# Reading an Antibody Interface, One Mutation at a Time

The target is the gamma-glutamylcyclotransferase AIG2-like domain-containing protein from Methylomicrobium. The binder is an antibody Fv, a heavy variable domain paired with a light one. Every effect reported here rests on how a structure prediction model scores the interface; the structures are computed as well, and nothing has been measured. Residues are numbered sequentially along each chain shown, not by an antibody scheme.

Target sequence: MINDLLFVYGTLRRGSRHPLARLLAENAEWLGFAYFSGRLFDLGAYPGAVPSGDPAHRVRGELYRLDDPAAILPLLDRYEEFGEEFPEPNEFIRSLQAVRFKGCALKAWIYLYNWPTGNLTVPGQNHSHKLK

Starting design: VH: EVQLVESGGGLVQPGGSLRLSCAASGFTFSGYDMSWVRQAPGKGLEWVSLIRTDGVQKYYADSVKGRFTISRDNSKNTLYLQMNSLRAEDTAVYYCARDNDINEIFFLDVWGQGTLVTVSS VL: DIQMTQSPSSLSASVGDRVTITCQASQDIHSYLNWYQQKPGKAPKLLIYDATKLQTGVPSRFSGSGSGTDFTFTISSLQPEDIATYYCQQGFDEVSTFGQGTKVEIK

Predicted complex (target, then binder):
């Protein structure tokens, strides 16, 4: 049984013109806002999130329920260039993570940044429409 | 008792600077995002800025971007607004507000009484 | 930025009247809309959050409805202490915005 929840924090937000945002609008139900225990980094063209155990670190994102995760997740993986067919280490990995949604902890898929973060910055601008 | 108290307002000339402070008490300050909202005399409310709990993620209204800097010191339970290059249109009462989060629903549930900033020659 | 348009800009009503204020968002904000009351010389006070939910201690004559782009705030029976300016505010985007306000007076 494939988990049908997807947490997005960048380009897949509702209202984006990105082709993948349209895929979600047609093949998923937008459930609302959620939090991931992590840090958000500005990668220039899009943000990237990494896990964090620090209680002050949280990433605000959006939760979708996929109509057919078995059909949709491979399409998302190809777009994110995650998987064996792409050079290692993949920049983003798809991971099943706990997210907080309406006071409950739920498991949801998230694309996590997988490269070193030592020279990156945290977003400090109005970038609500950035991709991921 | 949950309380927010602003200070640092006053009279300043155009081009000048002021730093506002907001002292928080009665709640775990580090657990809440915080906002500044202003109101020009006789006008409506204008959201100014938001800072998240981590003290790093910050957002600004276009009208103040590049001139104002929001910050917080969680060890002192204090929110700040550094206002530079002040203009006459920045004249307003400045409120600090707690940005509460219940089940990922966001709203400004606690407000201070405001501090007046007057920008005039 | 998401534009919030309130209507009307002002109104006068008698004690006991039903008062209705509308707020329109320039894009779909789902239910992420809040209503605030501001009495003259005072700080704003949250009345309603998430379009329909009453904040603790707010009288039940206040209510909200709507979703998407069109929202309504209602006072079922206007009281003298309800003289105030009312604001809607979207809590959907990190860059938040308020409506222009609606001044409510007793005639």
């Amino acid at each position: 049984m494939i988990n049908d929840l997807l947490f997005v924090y960048g380009t897949l937000r509702r209202g984006s013109r990105h082709p993948l945002a349209r895929l979600l609008a047609e093949n998923a139900e937008w459930l609302g806002f959620a939090y991931f225990s992590g840090r958000l980094f500005d990668l220039g063209a899009y943000p990237g999130a990494v896990p964090s155990g620090d209680p002050a670190h949280r990433v605000r994102g959006e939760l979708y329920r996929l109509d057919d995760p078995a059909a949709i997740l491979p399409l998302l993986d190809r777009y994110e260039e995650f998987g064996e067919e792409f050079p290692e280490p993949n920049e983003f990995i798809r991971s099943l993570q706990a997210v907080r949604f309406k006071g409950c902890a739920l498991k949801a898929w998230i694309y996590l940044y997988n490269w070193p973060t030592g020279n990156l910055t945290v977003p400090g601008q109005n970038h609500s429409h950035k991709l991921k | 008792e949950v309380q927010l108290v602003e200070s640092g307002g006053g009279l300043v000339q155009p081009g000048g600077s002021l730093r506002l402070s907001c002292a928080a008490s009665g709640f775990t300050f580090s657990g809440y995002d915080m906002s500044w909202v202003r109101q020009a005399p006789g006008k409506g409310l204008e959201w100014v800025s938001l800072i998240r709990t981590d003290g790093v993620q910050k957002y600004y209204a276009d009208s103040v971007k590049g001139r104002f800097t929001i910050s917080r010191d969680n060890s002192k339970n204090t929110l700040y607004l550094q206002m530079n290059s002040l203009r006459a249109e920045d004249t307003a009462v400045y409120y600090c507000a707690r940005d509460n989060d219940i089940n990922e629903i966001f709203f400004l549930d606690v407000w201070g009484q405001g501090t007046l900033v007057t920008v005039s020659s | 930025d998401i534009q919030m348009t309130q209507s009307p800009s002002s109104l006068s009503a008698s004690v006991g009247d039903r008062v209705t204020i509308t707020c329109q968002a320039s894009q779909d904000i789902h239910s992420y809309l809040n209503w605030y009351q501001q009495k003259p010389g005072k700080a704003p006070k949250l009345l309603i959050y998430d379009a329909t939910k009453l904040q603790t201690g707010v009288p039940s004559r206040f209510s909200g409805s709507g979703s998407g782009t069109d929202f309504t705030f209602t006072i079922s029976s206007l009281q003298p202490e309800d003289i105030a300016t009312y604001y809607c505010q979207q809590g959907f985007d990190e860059v938040s915005t308020f409506g222009q306000g609606t001044k409510v007076e007793i005639k």

In its predicted pose, the starting design sits on a patch of the target that is rich in arginine and aromatic residues. On the heavy chain, D33 and D101 form salt bridges with target R58, and D101 also hydrogen-bonds to target Y35. Heavy E104 and F106 lie against target F33 and Y35, while heavy R52 rests along target R60. On the light chain, H30, Y32 and F92 gather around target W30, with Y32 and F92 also reaching F33, and E94 forms a salt bridge with target R13.

For each variant below, try to guess the outcome from the question before reading on.

## 1. Heavy E104->D/light D28->G

What happens when the acid at heavy 104, in CDR-H3, becomes one carbon shorter, while light 28, in CDR-L1, loses its side chain?

This variant ranks far worse than the starting design, which stays the current lead. In the lead, heavy E104 lies against target F33, Y35 and F101, and its side chain hydrogen-bonds to the backbone of K102. Light D28 only grazes target R14. The model does not place either new residue with confidence. Aspartate keeps the charge, so its shorter reach may be part of the problem, but the two mutations are not separated.

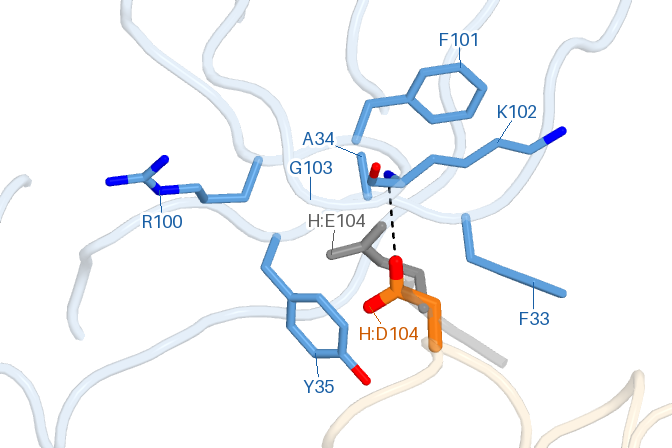
Heavy E104->D in close-up, with the old side chain gray, the new one orange, and target residues including F33, Y35, F101 and K102 in blue. Each close-up shows one of several predicted models, with close polar atoms joined by dashes; the text goes by what most predictions agree on, which may be fewer bonds.

## 2. Heavy D33->N/heavy D101->S

Can the heavy chain give up two acids, D33 in CDR-H1 and D101 in CDR-H3, for neutral polar residues?

The variant is expected to be a much weaker binder, and the lead is unchanged. Both aspartates form salt bridges with target R58 in the lead, and D101 also touches and hydrogen-bonds to Y35. Asparagine and serine are polar but uncharged, so neither can form a salt bridge with the arginine. That loss probably contributes, though the share of each mutation is unknown and the new side chains have no reliable placement.

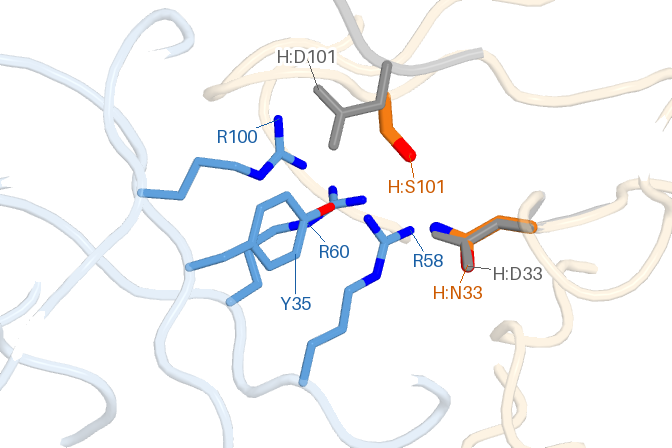
Heavy D33->N and D101->S, with the variant laid onto the earlier design's pose, near target Y35, R58 and R60.

## 3. Heavy Q57->F

What does a large aromatic ring do in place of glutamine at heavy 57, in CDR-H2?

It ranks worse, a plain drop rather than a large one, and the current lead stands. The glutamine makes only fleeting contact with target R58 and P123, so little is visibly lost. The phenylalanine is not confidently positioned. A bulky, greasy ring may simply suit this spot less well than a polar side chain, and since this mutation is made alone, the drop belongs to it.

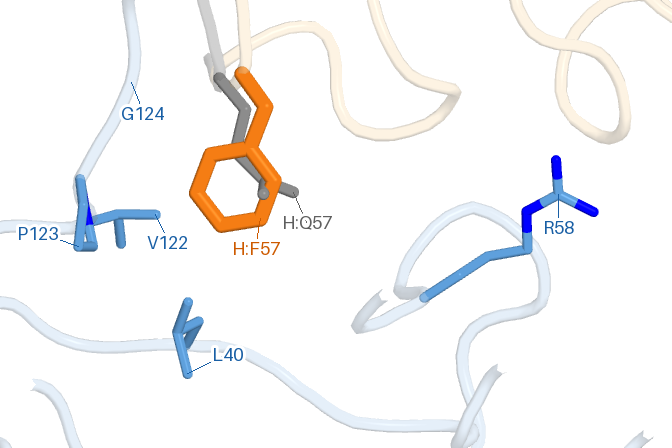
Heavy Q57->F, shown with target residues including L40, R58, V122 and P123.

## 4. Heavy T53->I/light Y32->Q

How does the design fare when heavy T53, in CDR-H2, becomes a pure hydrocarbon and light Y32, in CDR-L1, loses its ring?

Far worse, so the variant is set aside. Heavy T53 hydrogen-bonds through its side chain to the backbone of target A56, which isoleucine cannot do. Light Y32 lies against target W30 and F33, and glutamine offers no aromatic surface to replace it. Either loss could matter, and the pair cannot tell us which weighs more.

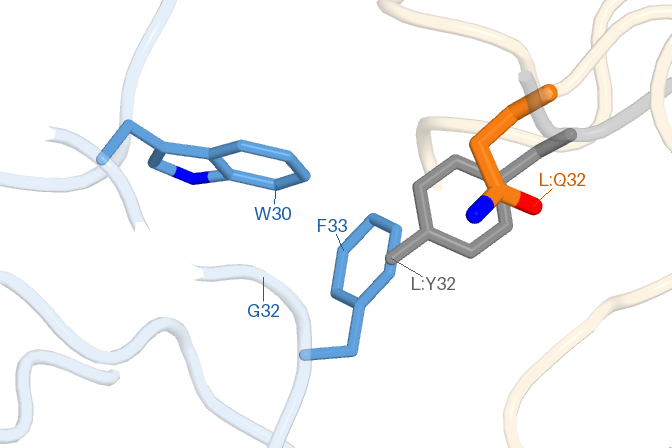
Light Y32->Q, beside target W30, G32 and F33.

## 5. Heavy D54->Q/heavy F106->Y

What if heavy 54, in CDR-H2, trades its charge for a longer amide, and heavy F106, in CDR-H3, gains a hydroxyl?

This variant ranks better and becomes the current lead, so both mutations are carried forward. D54 had only brushed target A56 and H57. Q54 now hydrogen-bonds to the backbone of target G38, L40 and R58 and lies against R39, L40 and H57. F106 had rested against F33, Y35 and R60; Y106 keeps to R60 and adds a hydrogen bond to it.

Elsewhere, heavy Q57 gains a hydrogen bond to the backbone of Y9, while heavy T53 and N103 lose contacts. The amide's length and polarity probably help it meet exposed backbone, but the credit is shared between the two mutations.

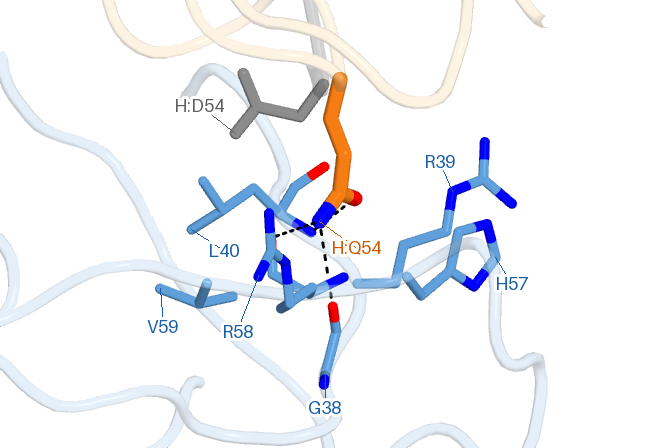
Heavy D54->Q, with the old binder laid onto the new pose, near target G38, R39, L40, H57, R58 and V59.

## 6. Heavy G31->N/light E94->T

Does the lead tolerate a side chain at heavy 31, in CDR-H1, together with the loss of the acid at light 94, in CDR-L3?

It ranks far worse, and the lead keeps its place. Heavy G31 has no lasting contact with the target. Light E94 forms a salt bridge with target R13, although it also sits near the like-charged E62. Threonine cannot replace that salt bridge, which is a likely part of the cost, but the added bulk at heavy 31 may matter too.

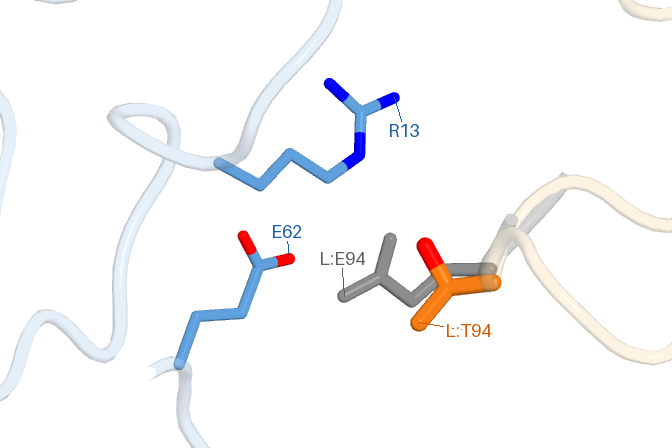
Light E94->T, with the variant laid onto the earlier design's pose, near target R13 and E62.

## 7. Heavy E104->L

What happens when heavy E104 is replaced, on its own, by a greasy residue of similar size?

The variant is expected to be a much weaker binder and is not kept. In the lead, E104 touches target F33 and Y35 and hydrogen-bonds to the backbone of K102. Leucine could still offer surface to the aromatic pair, but it cannot make the hydrogen bond. The polar, charged end of the glutamate therefore seems to matter here.

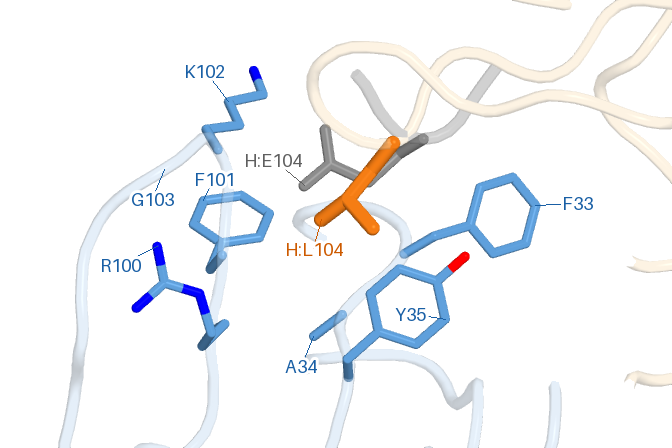
Heavy E104->L, with target residues including F33, Y35, F101 and K102.

## 8. Heavy Q54->L/light Y32->W

Can heavy 54 do without its amide, while light 32 takes a larger aromatic ring?

No: the pair ranks far worse, and the lead is unchanged. Q54 holds the backbone of target G38, L40 and R58 through hydrogen bonds, none of which leucine can form. Light Y32 lies against target F33, and although tryptophan is aromatic, it is bulkier and lacks the hydroxyl. The model settles on no firm position for either replacement, and the two effects remain tangled.

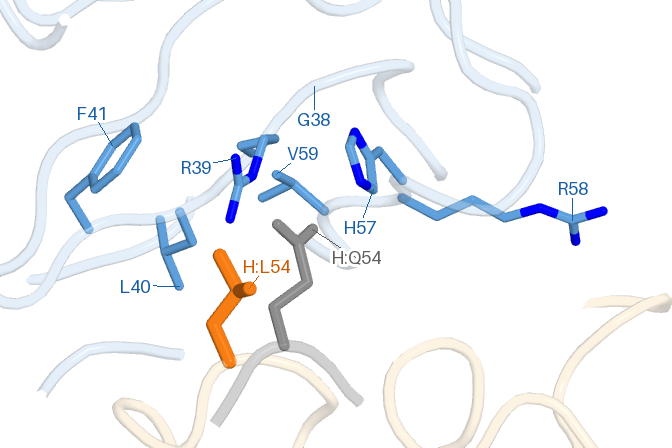
Heavy Q54->L, near target residues including G38, R39, L40, H57 and R58.

## 9. Heavy E104->R/light D93->S

What follows from reversing the charge at heavy 104 while removing the one at light 93, in CDR-L3?

A far worse rank follows, and the variant is dropped. Heavy E104 meets F33, Y35 and the backbone of K102, while light D93 forms a salt bridge with target R13. The mutations bring a positive charge to a region already rich in arginine and lysine, and take away a negative one. Both changes plausibly hurt, but they are made together.

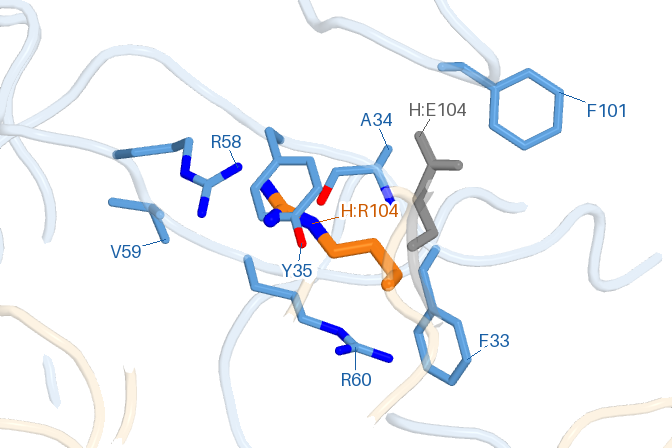
Heavy E104->R, with the variant laid onto the earlier design's pose, near target residues including F33, Y35, R58 and R60.

## 10. Heavy R52->Y/light Y32->K

Heavy R52, in CDR-H2, sits close to a target arginine. Is the design better off with a neutral ring there, and a lysine at light 32?

The variant ranks far worse, so the current lead remains. R52 lies along target R60 despite the matching charges, and light Y32 rests against F33. Removing the apparent repulsion at 52 does not rescue the pair. Lysine has no ring to offer F33 and adds positive charge, a probable handicap, but the effect of R52->Y alone stays open.

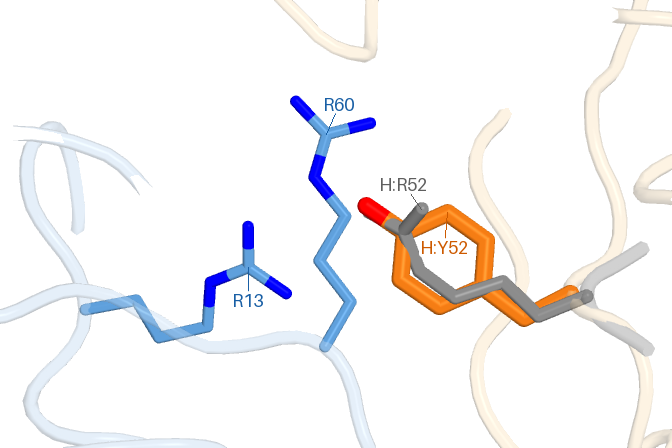
Heavy R52->Y, near target R13 and R60.

## 11. Heavy R52->K/heavy D101->E

Both mutations keep the charge and change the shape. Is charge enough?

Apparently not, as this variant is expected to be a much weaker binder and is discarded. R52 lies along target R60, and D101 combines a salt bridge to R58 with a hydrogen bond to Y35. Lysine and glutamate carry the same charges as the residues they replace, so the loss more likely reflects size and fit. Which of the two is responsible cannot be said.

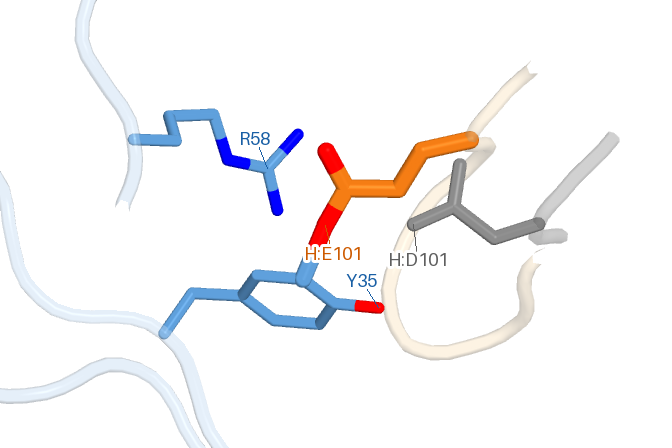
Heavy D101->E, beside target Y35 and R58.

## 12. Light D93->E/light E94->K

What if the neighboring acids of CDR-L3 are changed together, one lengthened and the other reversed in charge?

The result ranks far worse, and the lead holds. Both D93 and E94 form salt bridges with target R13. A lysine at 94 would be expected to repel that arginine, and any attraction to nearby E62 does not make up for it in the ranking. D93->E keeps its charge, so the reversal at 94 is the easier suspect, but it is not proven.

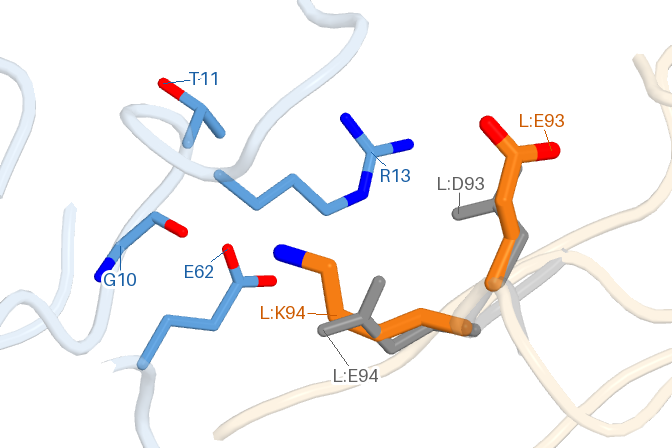
Light D93->E and E94->K, with the variant laid onto the earlier design's pose, near target G10, T11, R13 and E62.

## 13. Heavy I102->L/light G91->Q

Neither heavy I102, in CDR-H3, nor light G91, in CDR-L3, has a lasting contact with the target. Can changing them matter?

It can: the variant ranks better and is the new current lead, with both mutations carried forward. Yet L102 and Q91 make no steady contact with the target either, so the contacts do not explain the gain. An indirect effect within the binder is possible, but nothing here demonstrates it.

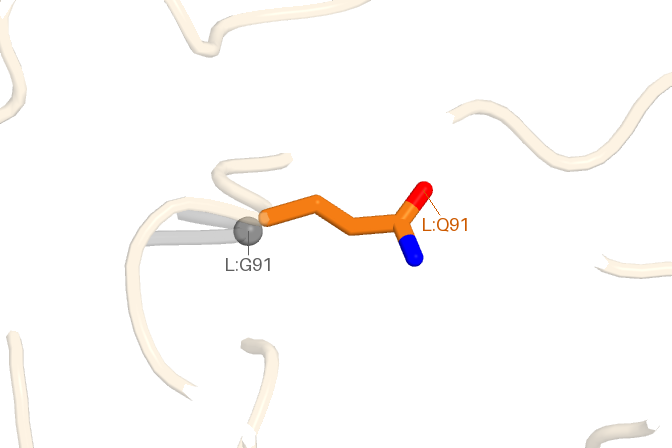
Light G91->Q, with no target residue close enough to be drawn.

## 14. Light Y32->F

What is the hydroxyl of light Y32 worth, when the ring is kept and nothing else changes?

A great deal, according to the model: the variant ranks far worse and is not adopted. F32 still lies against target F33, just as Y32 does, but the predicted pose shifts. The ring alone is evidently not enough. The lead shows no hydrogen bond from Y32 to the target, so the contacts leave the hydroxyl's role unexplained.

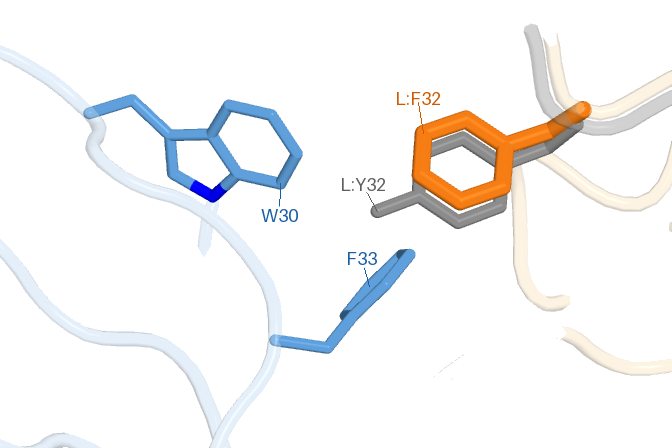
Light Y32->F, beside target W30 and F33.

## 15. Heavy Q54->E

Glutamate is nearly the same size as glutamine. Can it stand in at heavy 54?

It ranks far worse, and Q54 stays in the lead. The glutamine's hydrogen bonds to the backbone of G38, L40 and R58 disappear, leaving E54 with only slight contact with L40 and R58. Heavy V56 also loses its contact with target F41. With size nearly constant, the neutral amide itself appears to be what this position needs.

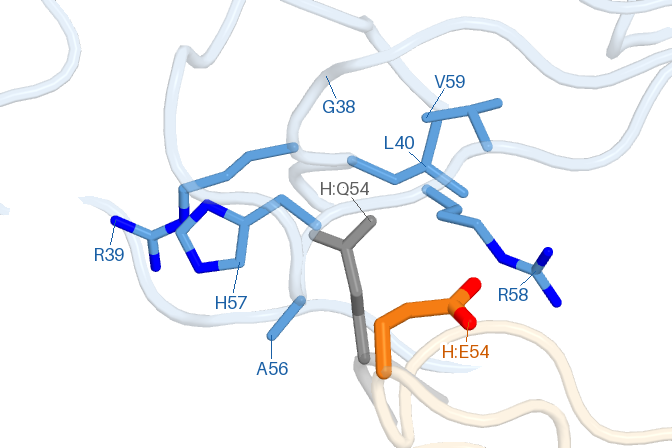
Heavy Q54->E, near target residues including G38, R39, L40, H57 and R58.

## 16. Heavy F107->A

Heavy F107, in CDR-H3, has no steady contact with the target. What happens when its large ring is cut back to a methyl group?

The variant ranks better and takes over as the current lead. A107 does not touch the target either, but contacts change around it. Heavy D101 adds a salt bridge with R60, and light Y32 regains W30, while heavy E104 loses its contact with F33. The smaller side chain may let its surroundings settle differently, though this is only an inference.

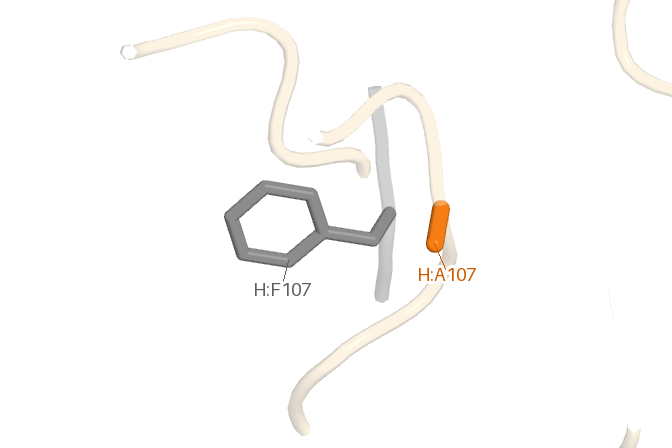
Heavy F107->A, with no target residue close enough to be drawn.

## The best design

The last lead is the best overall. It carries heavy Q54, L102, Y106 and A107 and light Q91, ranks far better than the starting design, and is expected to be a much stronger binder. Its interface is predicted with confidence.

Final design: VH: EVQLVESGGGLVQPGGSLRLSCAASGFTFSGYDMSWVRQAPGKGLEWVSLIRTQGVQKYYADSVKGRFTISRDNSKNTLYLQMNSLRAEDTAVYYCARDNDLNEIYALDVWGQGTLVTVSS VL: DIQMTQSPSSLSASVGDRVTITCQASQDIHSYLNWYQQKPGKAPKLLIYDATKLQTGVPSRFSGSGSGTDFTFTISSLQPEDIATYYCQQQFDEVSTFGQGTKVEIK

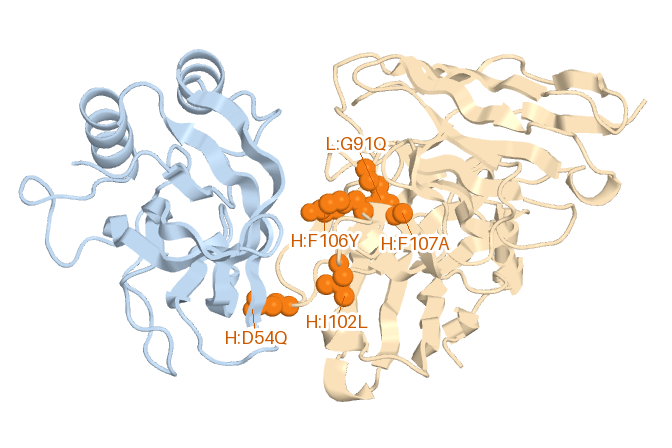
The whole final complex, target pale blue and binder pale orange, with the side chains that differ from the start as orange spheres.

## What this target wants from a binder

The predictions favor acids facing the target's arginines. Heavy D101 reaches R58 and R60 and also bonds to Y35; neither serine nor a longer acid serves there, though each was tested alongside another mutation. Light E94 pairs with R13, and both variants that remove its negative charge rank far worse, again in company.

Heavy 54 wants a neutral amide that can hydrogen-bond to the target's backbone. Glutamate fails there on its own, and leucine fails as part of a pair. Heavy 57 favors glutamine over phenylalanine.

Light 32 wants tyrosine specifically, against W30 and F33. Phenylalanine alone ranks far worse, and glutamine, tryptophan and lysine fare no better in pairs. Heavy 104 favors glutamate: leucine fails alone, while aspartate and arginine fail in pairs. Its contacts fade in the final design, so its role there is less certain.

Heavy R52 is best left in place, though no variant tests it alone. Heavy Y106 arrives with a favorable pair and touches F33, Y35 and R60 in the final design.

What to avoid is extra positive charge near the arginines, greasy replacements where a side chain bonds to backbone, and the assumption that a similar residue will do. Positions away from the target deserve attention too, since changes at heavy 102 and light 91 together, and at heavy 107 alone, improve the predicted ranking without any direct contact.